Scientist: The target is a type II toxin-antitoxin system VapC family toxin from Caldilineaceae: MNSPVCVDASFALKLVLAETHSDLVEAMWRGWIQQDVEIYAPAHLAFECTSVIRNHVYRKEITSEAGNEAFRSLHAQPISLIDPEVLNQRAWELAKQYQRPTAYDAYYLAAAELLNCELWTADRRLARAVIGSFPLLRLVGVDATAT

The starting minibinder is: SEELIAAQREYETLSEQFRSIMKQARAILKAQPGYDQNGFLRKLALVYYDPDSVFELFKDDSPEMVELVKQLAEKNQQITEINKKIQELKAKLQ

Structure prediction before any mutation:
């Protein structure tokens, strides 16, 4: 049984939307599934991804049909969702430590810390906020690149 | 600095030990009928803050699980302390 991984919404969305590095994310995801690597995230990942997909449809960046497919595909993924109340206290502390304006990012940090596993993100702002001081963070396009 | 390199090496050792212990705990958890992953994670998070709580929170679990959770909390504390030391050492180099 391999160590788990944590992902945030920016990483997971690349799996279901055609974005920069989507091919890399798809390959990583497929590799994790094939090796029985468990994928974790705070449960509000689902809220964030739903909102982003809805926004793409609203802005006509994808069709309503493509949005339905992306939504269904995202929620069909084998992501083990952590109850946010497990993470509340630590997320509060981490948000203060890294001067985050909201705690959403900090829940992903808390989840990875709880499991002491890598947190994969495509969010460069989050990566810059914790660079050098949160050793579990991995950034798509930096810590993994196309081969 | 030699002190920073030694601290970073200790961080890696502690992290590897934590992951090995977690792998064992997760294997026991998954072998149980009706395992409750969020219940386990909730109790683990509480033990990180109050290690003495392990005996009550895991009272219905095997002695092996109790020992593994105690070790996870101990490693988590050590990892937190060494990461804080690493940050302090990095600040001195700037």
């Amino acid at each position: 049984m391999n160590s788990p991984v944590c992902v945030d919404a920016s990483f997971a969305l690349k799996l279901v939307l055609a974005e920069t590095h989507s091919d890399l994310v798809e390959a990583m995801w497929r590799g994790w599934i094939q090796q029985d690597v468990e994928i974790y995230a705070p449960a509000h990942l689902a809220f964030e991804c739903t909102s982003v997909i809805r926004n793409h449809v609203y802005r006509k960046e994808i069709t309503s049909e493509a949005g339905n497919e992306a939504f269904r595909s995202l929620h069909a993924q084998p992501i083990s969702l952590i109850d946010p109340e497990v993470l509340n206290q630590r997320a509060w502390e981490l948000a203060k430590q890294y001067q985050r304006p909201t705690a959403y990012d900090a829940y992903y940090l808390a989840a990875a810390e709880l499991l002491n596993c890598e947190l994969w993100t495509a969010d460069r702002r989050l990566a810059r906020a914790v660079i050098g001081s949160f050793p579990l963070l991995r950034l798509v396009g930096v810590d993994a690149t196309a081969t | 600095s030699e002190e920073l390199i030694a601290a970073q090496r200790e961080y890696e050792t502690l992290s590897e030990q934590f992951r090995s212990i977690m792998k064992q705990a997760r294997a026991i958890l998954k072998a149980q009928p009706g395992y409750d992953q969020n219940g386990f994670l909730r109790k683990l998070a509480l033990v990180y803050y109050d290690p003495d709580s392990v005996f009550e929170l895991f009272k219905d679990d095997s002695p092996e699980m109790v020992e593994l959770v105690k070790q996870l909390a101990e490693k988590n504390q050590q990892i937190t302390e060494i990461n804080k030391k690493i940050q302090e050492l990095k600040a001195k180099l700037q």

All structures and outcomes here are computed, not measured by experiment.

Is the interaction likely to be reinforced by the binder mutations Lys23Gln+Arg42Gln?

Colleague: No, likely undermined. Gln23 adds a backbone hydrogen bond to target Met1, but neutral Gln42 gives up arginine's salt bridges to target Asp83 and Glu85, which may outweigh that gain.

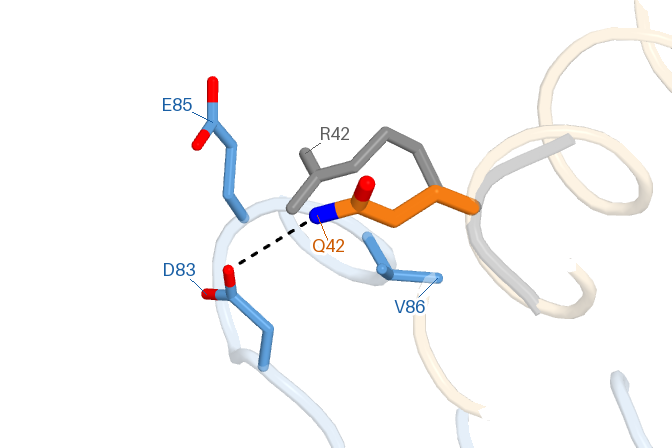
Arg42Gln near target Asp83, Glu85 and Val86, with the old side chain gray, the new one orange and target residues blue. Dashes in these pictures mark polar contacts in a single prediction; only those that persist from model to model count as bonds in the text.

Scientist: In which direction does Tyr11Gln+Leu44Ala push predicted binding?

Colleague: Sharply downward. Tyr11 rests on target Pro135 and Leu44 on target Leu114, and neither replacement holds on. Removing this nonpolar contact probably explains the drop.

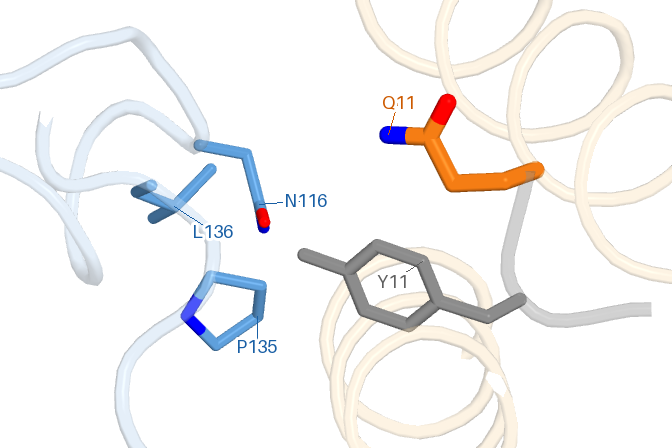
Tyr11Gln near target Asn116, Pro135 and Leu136.

Scientist: Is the Leu41Tyr+Ala45Leu variant predicted to be a stronger binder or a weaker one?

Colleague: A much weaker one. Tyr41 keeps target Leu114 but trades Ile82 for Leu115, while Leu45 presses on target Val86. Binder Asn38 loses its hydrogen bond to target Leu81, suggesting that the added bulk displaces this helix.

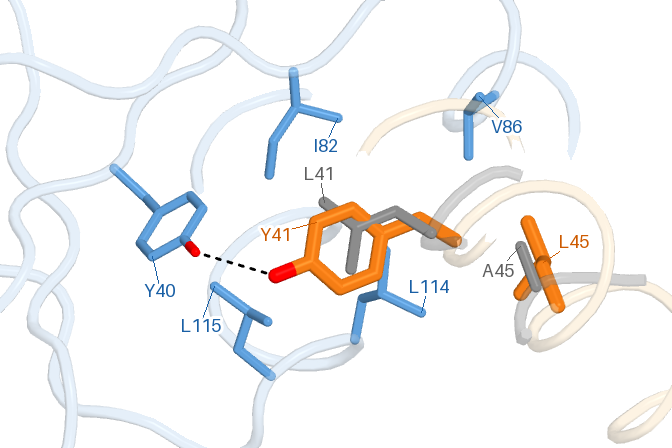
Leu41Tyr+Ala45Leu with target Ile82, Val86, Leu114 and Leu115.

Scientist: How is Arg26Glu+Leu44Arg expected to bind?

Colleague: Far more weakly, and with no reliable pose, so its contacts are unknown. Arg26 pairs with target Glu38, which glutamate could repel, while Arg44 would bring charge to the nonpolar site at target Leu114.

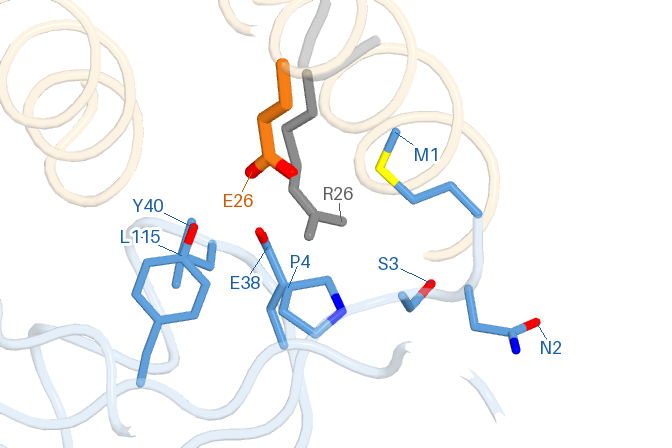
Arg26Glu laid onto the earlier design's pose, near target Asn2, Pro4 and Glu38.

Scientist: Is Ile28Val+Val47Ser likely to reinforce the interaction?

Colleague: Yes, likely reinforced, and this variant becomes the reference. Neither position steadily touches the target before or after, and binder Asn83 even slips off target Pro135. The contacts don't explain the gain.

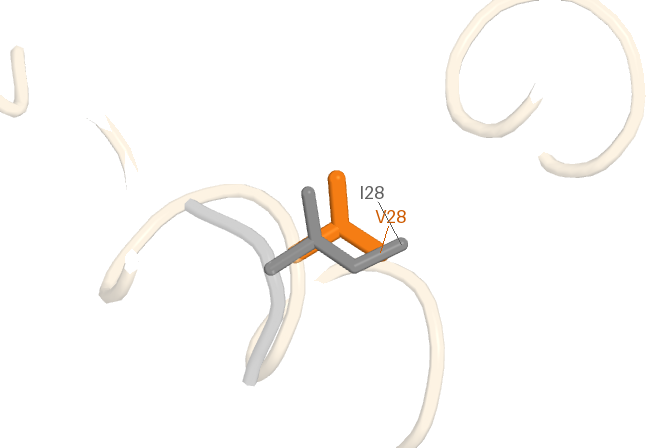
Ile28Val, with no target residue close enough to be drawn.

Scientist: Which way does Met22Gln+Tyr49Phe move predicted binding?

Colleague: Downward. Gln22 replaces methionine's packing on target Leu115 with a hydrogen bond to its backbone and contact with target Pro4. Phe49 lacks the hydroxyl that bonds to target Glu93 and also leaves target Gln89. Either mutation could be responsible.

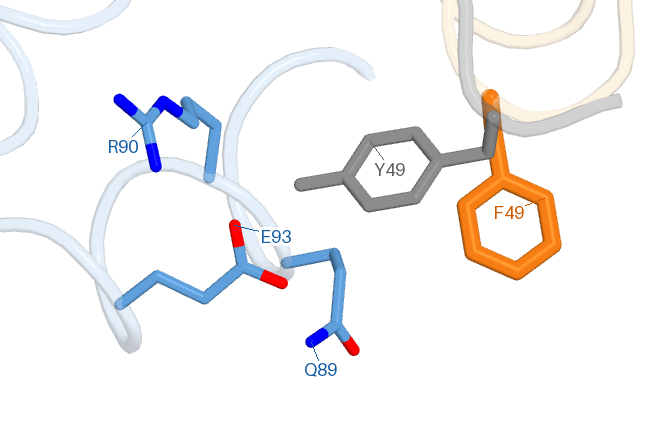
Tyr49Phe beside target Gln89, Arg90 and Glu93.

Scientist: Should we expect a stronger or weaker binder from Ser15Glu+Lys30Leu?

Colleague: A far weaker one. Glu15 only grazes the target, much as serine does, while Leu30 loses lysine's salt bridge to target Glu38. Binder Arg26 also loses its bond to target Asn2, so the hold on the target's N-terminus appears to loosen.

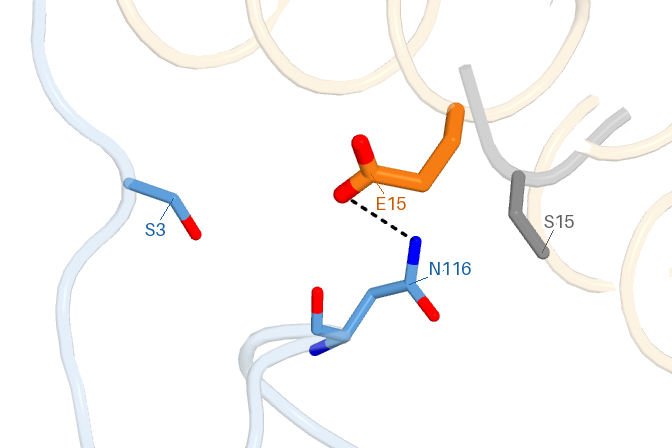
Ser15Glu near target Ser3 and Asn116.

Scientist: Describe the predicted binding of Lys23Phe+Arg26His.

Colleague: It binds more weakly than the reference. Phe23 still lies against target Met1, but His26 merely brushes target Tyr40. Shorter and mostly uncharged, histidine seems unable to replace arginine's links to target Asn2 and Glu38.

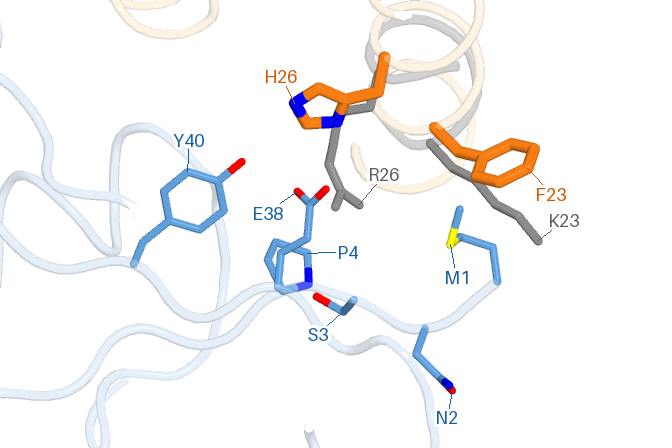
Lys23Phe+Arg26His with target Met1, Asn2, Glu38 and Tyr40.

Scientist: Is the interaction likely to be reinforced by Gln37Leu+Asn76Met?

Colleague: Yes, likely reinforced, so both mutations carry forward into the reference. Leu37 gives up a hydrogen bond to target Tyr40 but keeps the packing, and a nonpolar side chain may suit that ring. Met76 only skims target Glu113 and Asn116. Elsewhere, binder Ser15 gains a hydrogen bond to target Asn116, and binder Leu41 takes over target Val86 from Arg42. Neither mutation can be credited alone.

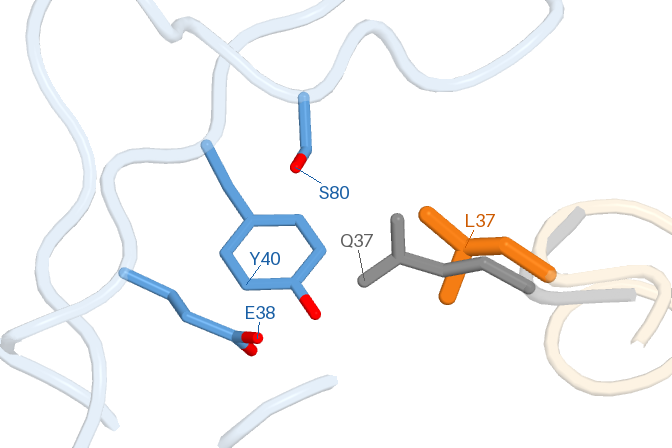
Gln37Leu near target Glu38, Tyr40 and Ser80.

Scientist: In which direction does Tyr49Glu+Pro63Ala push predicted binding?

Colleague: Nowhere; it stays about level, and the reference stands. Glu49 lets go of target Gln89 and Glu93, and position 63 makes no steady contact either way. Tyr49 thus looks dispensable, which casts suspicion on Met22Gln in the earlier pair.

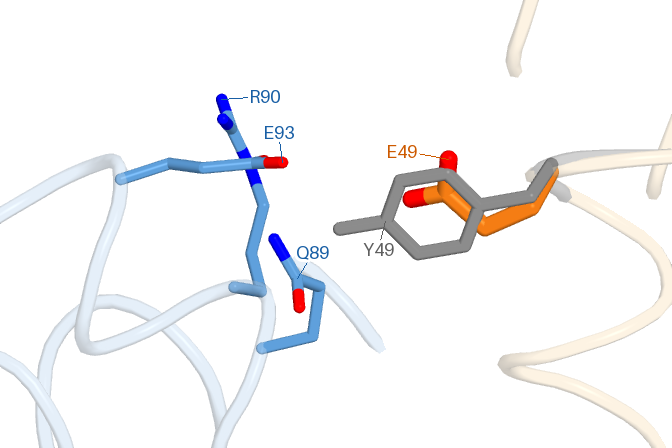
Tyr49Glu beside target Gln89, Arg90 and Glu93.

Scientist: Which better describes Asn38Leu+Arg42Met in the model, stronger or weaker?

Colleague: Much weaker. Asn38 hydrogen-bonds to the backbone of target Leu81 and Asp83, which leucine's side chain cannot do; it settles on target Tyr40 instead. Met42 packs on target Val86, which Arg42 by now hardly reaches. Binder Phe18 and Met22 also leave target Leu115, so the added nonpolar contact apparently fails to compensate.

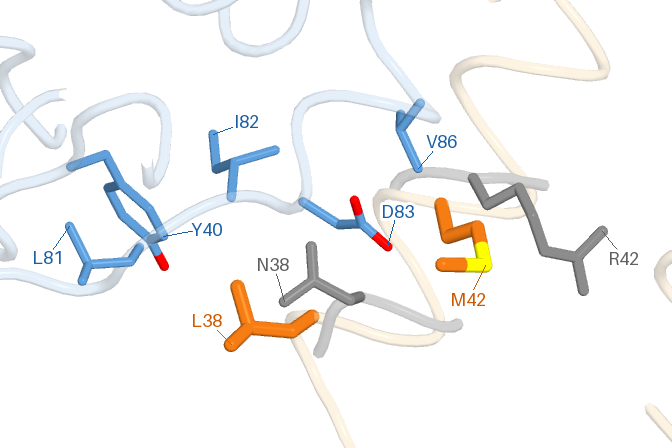
Asn38Leu+Arg42Met with target Tyr40, Leu81, Asp83 and Val86.

Scientist: How is Ser15Gly+Phe18Tyr predicted to bind?

Colleague: Far more weakly than the reference. Gly15 loses the hydrogen bond to target Asn116, and glycine tends to destabilize helices. Tyr18 leaves target Leu115 and bonds to the backbone of target Leu114, while binder Tyr48 loses its own bond there. The two hydroxyls may compete.

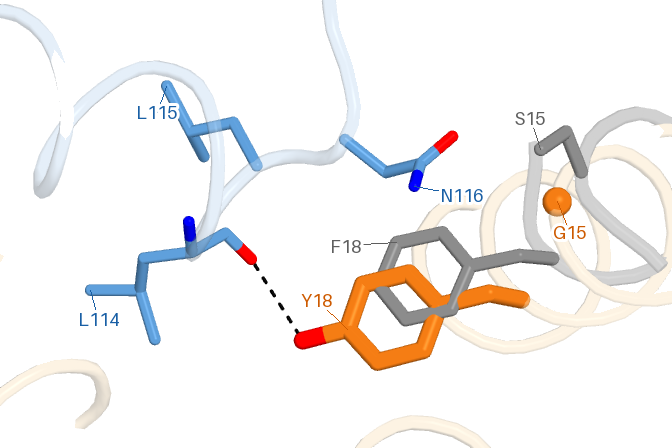
Ser15Gly+Phe18Tyr with target Leu114, Leu115 and Asn116.

Scientist: Is Tyr48Trp+Gln87Thr likely to strengthen the interaction?

Colleague: No, it is likely undermined severely. Trp48 packs on target Glu113 and Leu114 but loses tyrosine's bond to the Leu114 backbone, and shorter Thr87 leaves target Ser133. Binder Phe18 and Leu41 lose packing too, perhaps because the larger ring disturbs the fit.

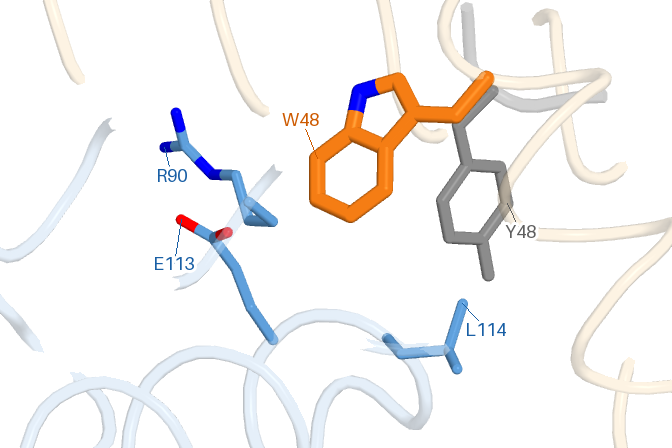
Tyr48Trp near target Arg90, Glu113 and Leu114.

Scientist: Where does Phe18Asn+Asn38Lys send predicted binding?

Colleague: Steeply downward. Asn18 keeps target Asn116 but no longer covers Leu115. Lys38 makes no steady contact, even with acidic target Asp83 nearby. That site seems to favor a short amide matched to the backbone over a complementary charge.

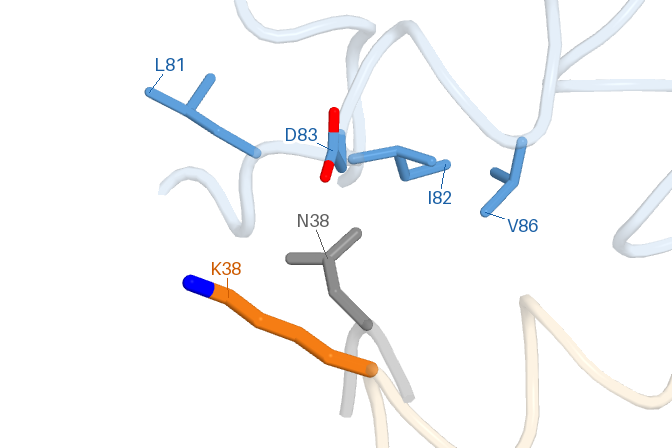
Asn38Lys near target Leu81, Ile82 and Asp83.

Scientist: Is Tyr11Phe+Arg26Tyr modelled as a stronger binder or a weaker one?

Colleague: A much weaker one. Phe11 preserves the packing on target Pro135. Tyr26 hydrogen-bonds to target Tyr40 but abandons Asn2, Pro4 and Glu38. Every variant replacing Arg26 fares worse, which points to its reach and charge, though none changes it alone.

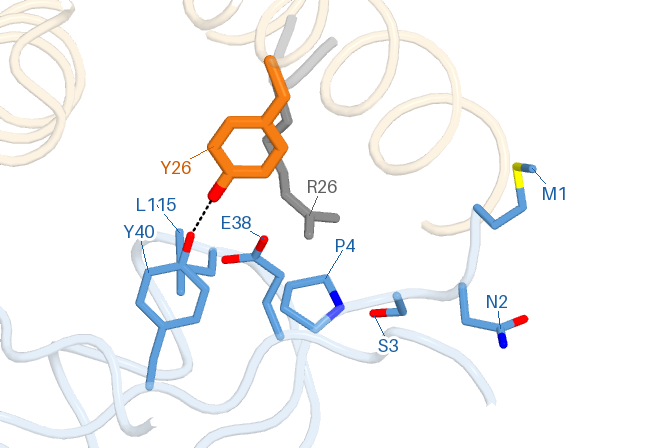
Arg26Tyr with target Asn2, Pro4, Glu38 and Tyr40.

Scientist: Describe how Phe18Glu+Ala45Val is expected to bind.

Colleague: Far more weakly than the reference. Glu18 hydrogen-bonds to target Asn116 but leaves Leu115. Val45 gains packing on target Leu114, while binder Leu44 loses it and Tyr48 loses its backbone bond there. Both a missing nonpolar ring and crowding are plausible causes.

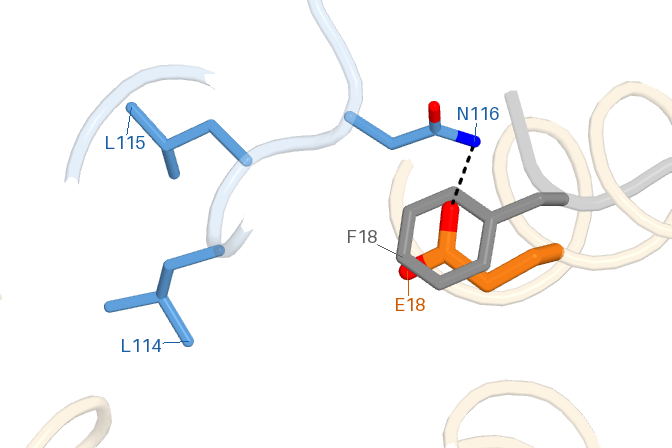
Phe18Glu beside target Leu114, Leu115 and Asn116.

Scientist: Is the interaction likely to be reinforced by Lys23Phe+Asn83Trp?

Colleague: No, likely left about as is. Phe23 packs on target Met1, and Trp83 keeps target Pro135 while adding packing and a backbone bond at Ser133. However, binder Ser15, Gln87 and Lys90 lose contacts, possibly cancelling the gains. Phe23 looks tolerated, further implicating Arg26His earlier.

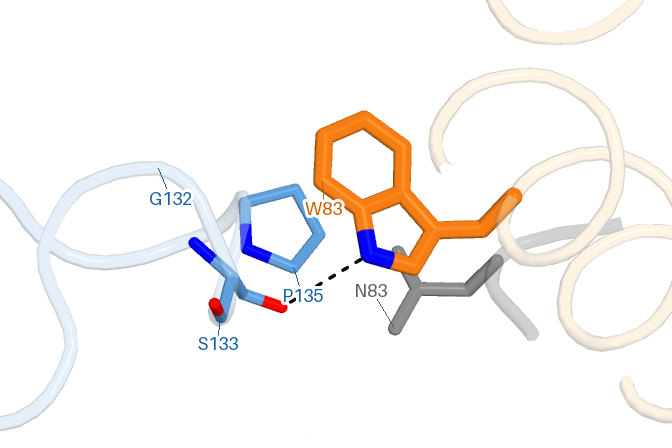
Asn83Trp with target Gly132, Ser133 and Pro135.

Scientist: Which design comes out best overall?

Colleague: The one carrying Ile28Val+Gln37Leu+Val47Ser+Asn76Met, with a confidently modelled interface and better predicted binding than the start: SEELIAAQREYETLSEQFRSIMKQARAVLKAQPGYDLNGFLRKLALSYYDPDSVFELFKDDSPEMVELVKQLAEKMQQITEINKKIQELKAKLQ

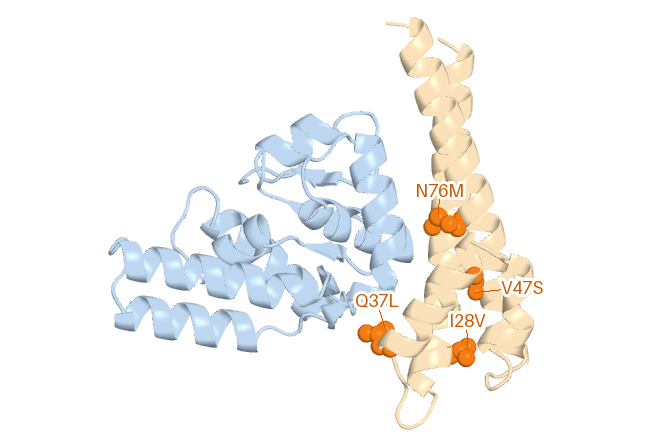
The final complex, with the target pale blue, the binder pale orange and side chains that differ from the start as orange spheres.

Scientist: What does this target want from a binder?

Colleague: The mutations come in pairs, so single positions are inferences. The predictions favor nonpolar cover for target Leu114 and Leu115 from binder Phe18, Met22, Leu41 and Leu44, with a ring at position 11 against target Pro135 and leucine at 37 against target Tyr40.

Around that, they favor well-placed polar groups: binder Arg26 and Lys30 pairing with target Glu38, Asn38 bonding to the backbone of target Leu81 and Asp83, Tyr48 to that of target Leu114, and Ser15 to target Asn116. Binder positions 23, 49, 63 and 83 appear more forgiving.

They disfavor extra bulk at binder positions 41, 45 and 48, polar replacements for Phe18 or Met22, and sacrificing Arg26 or Asn38 for a new contact elsewhere.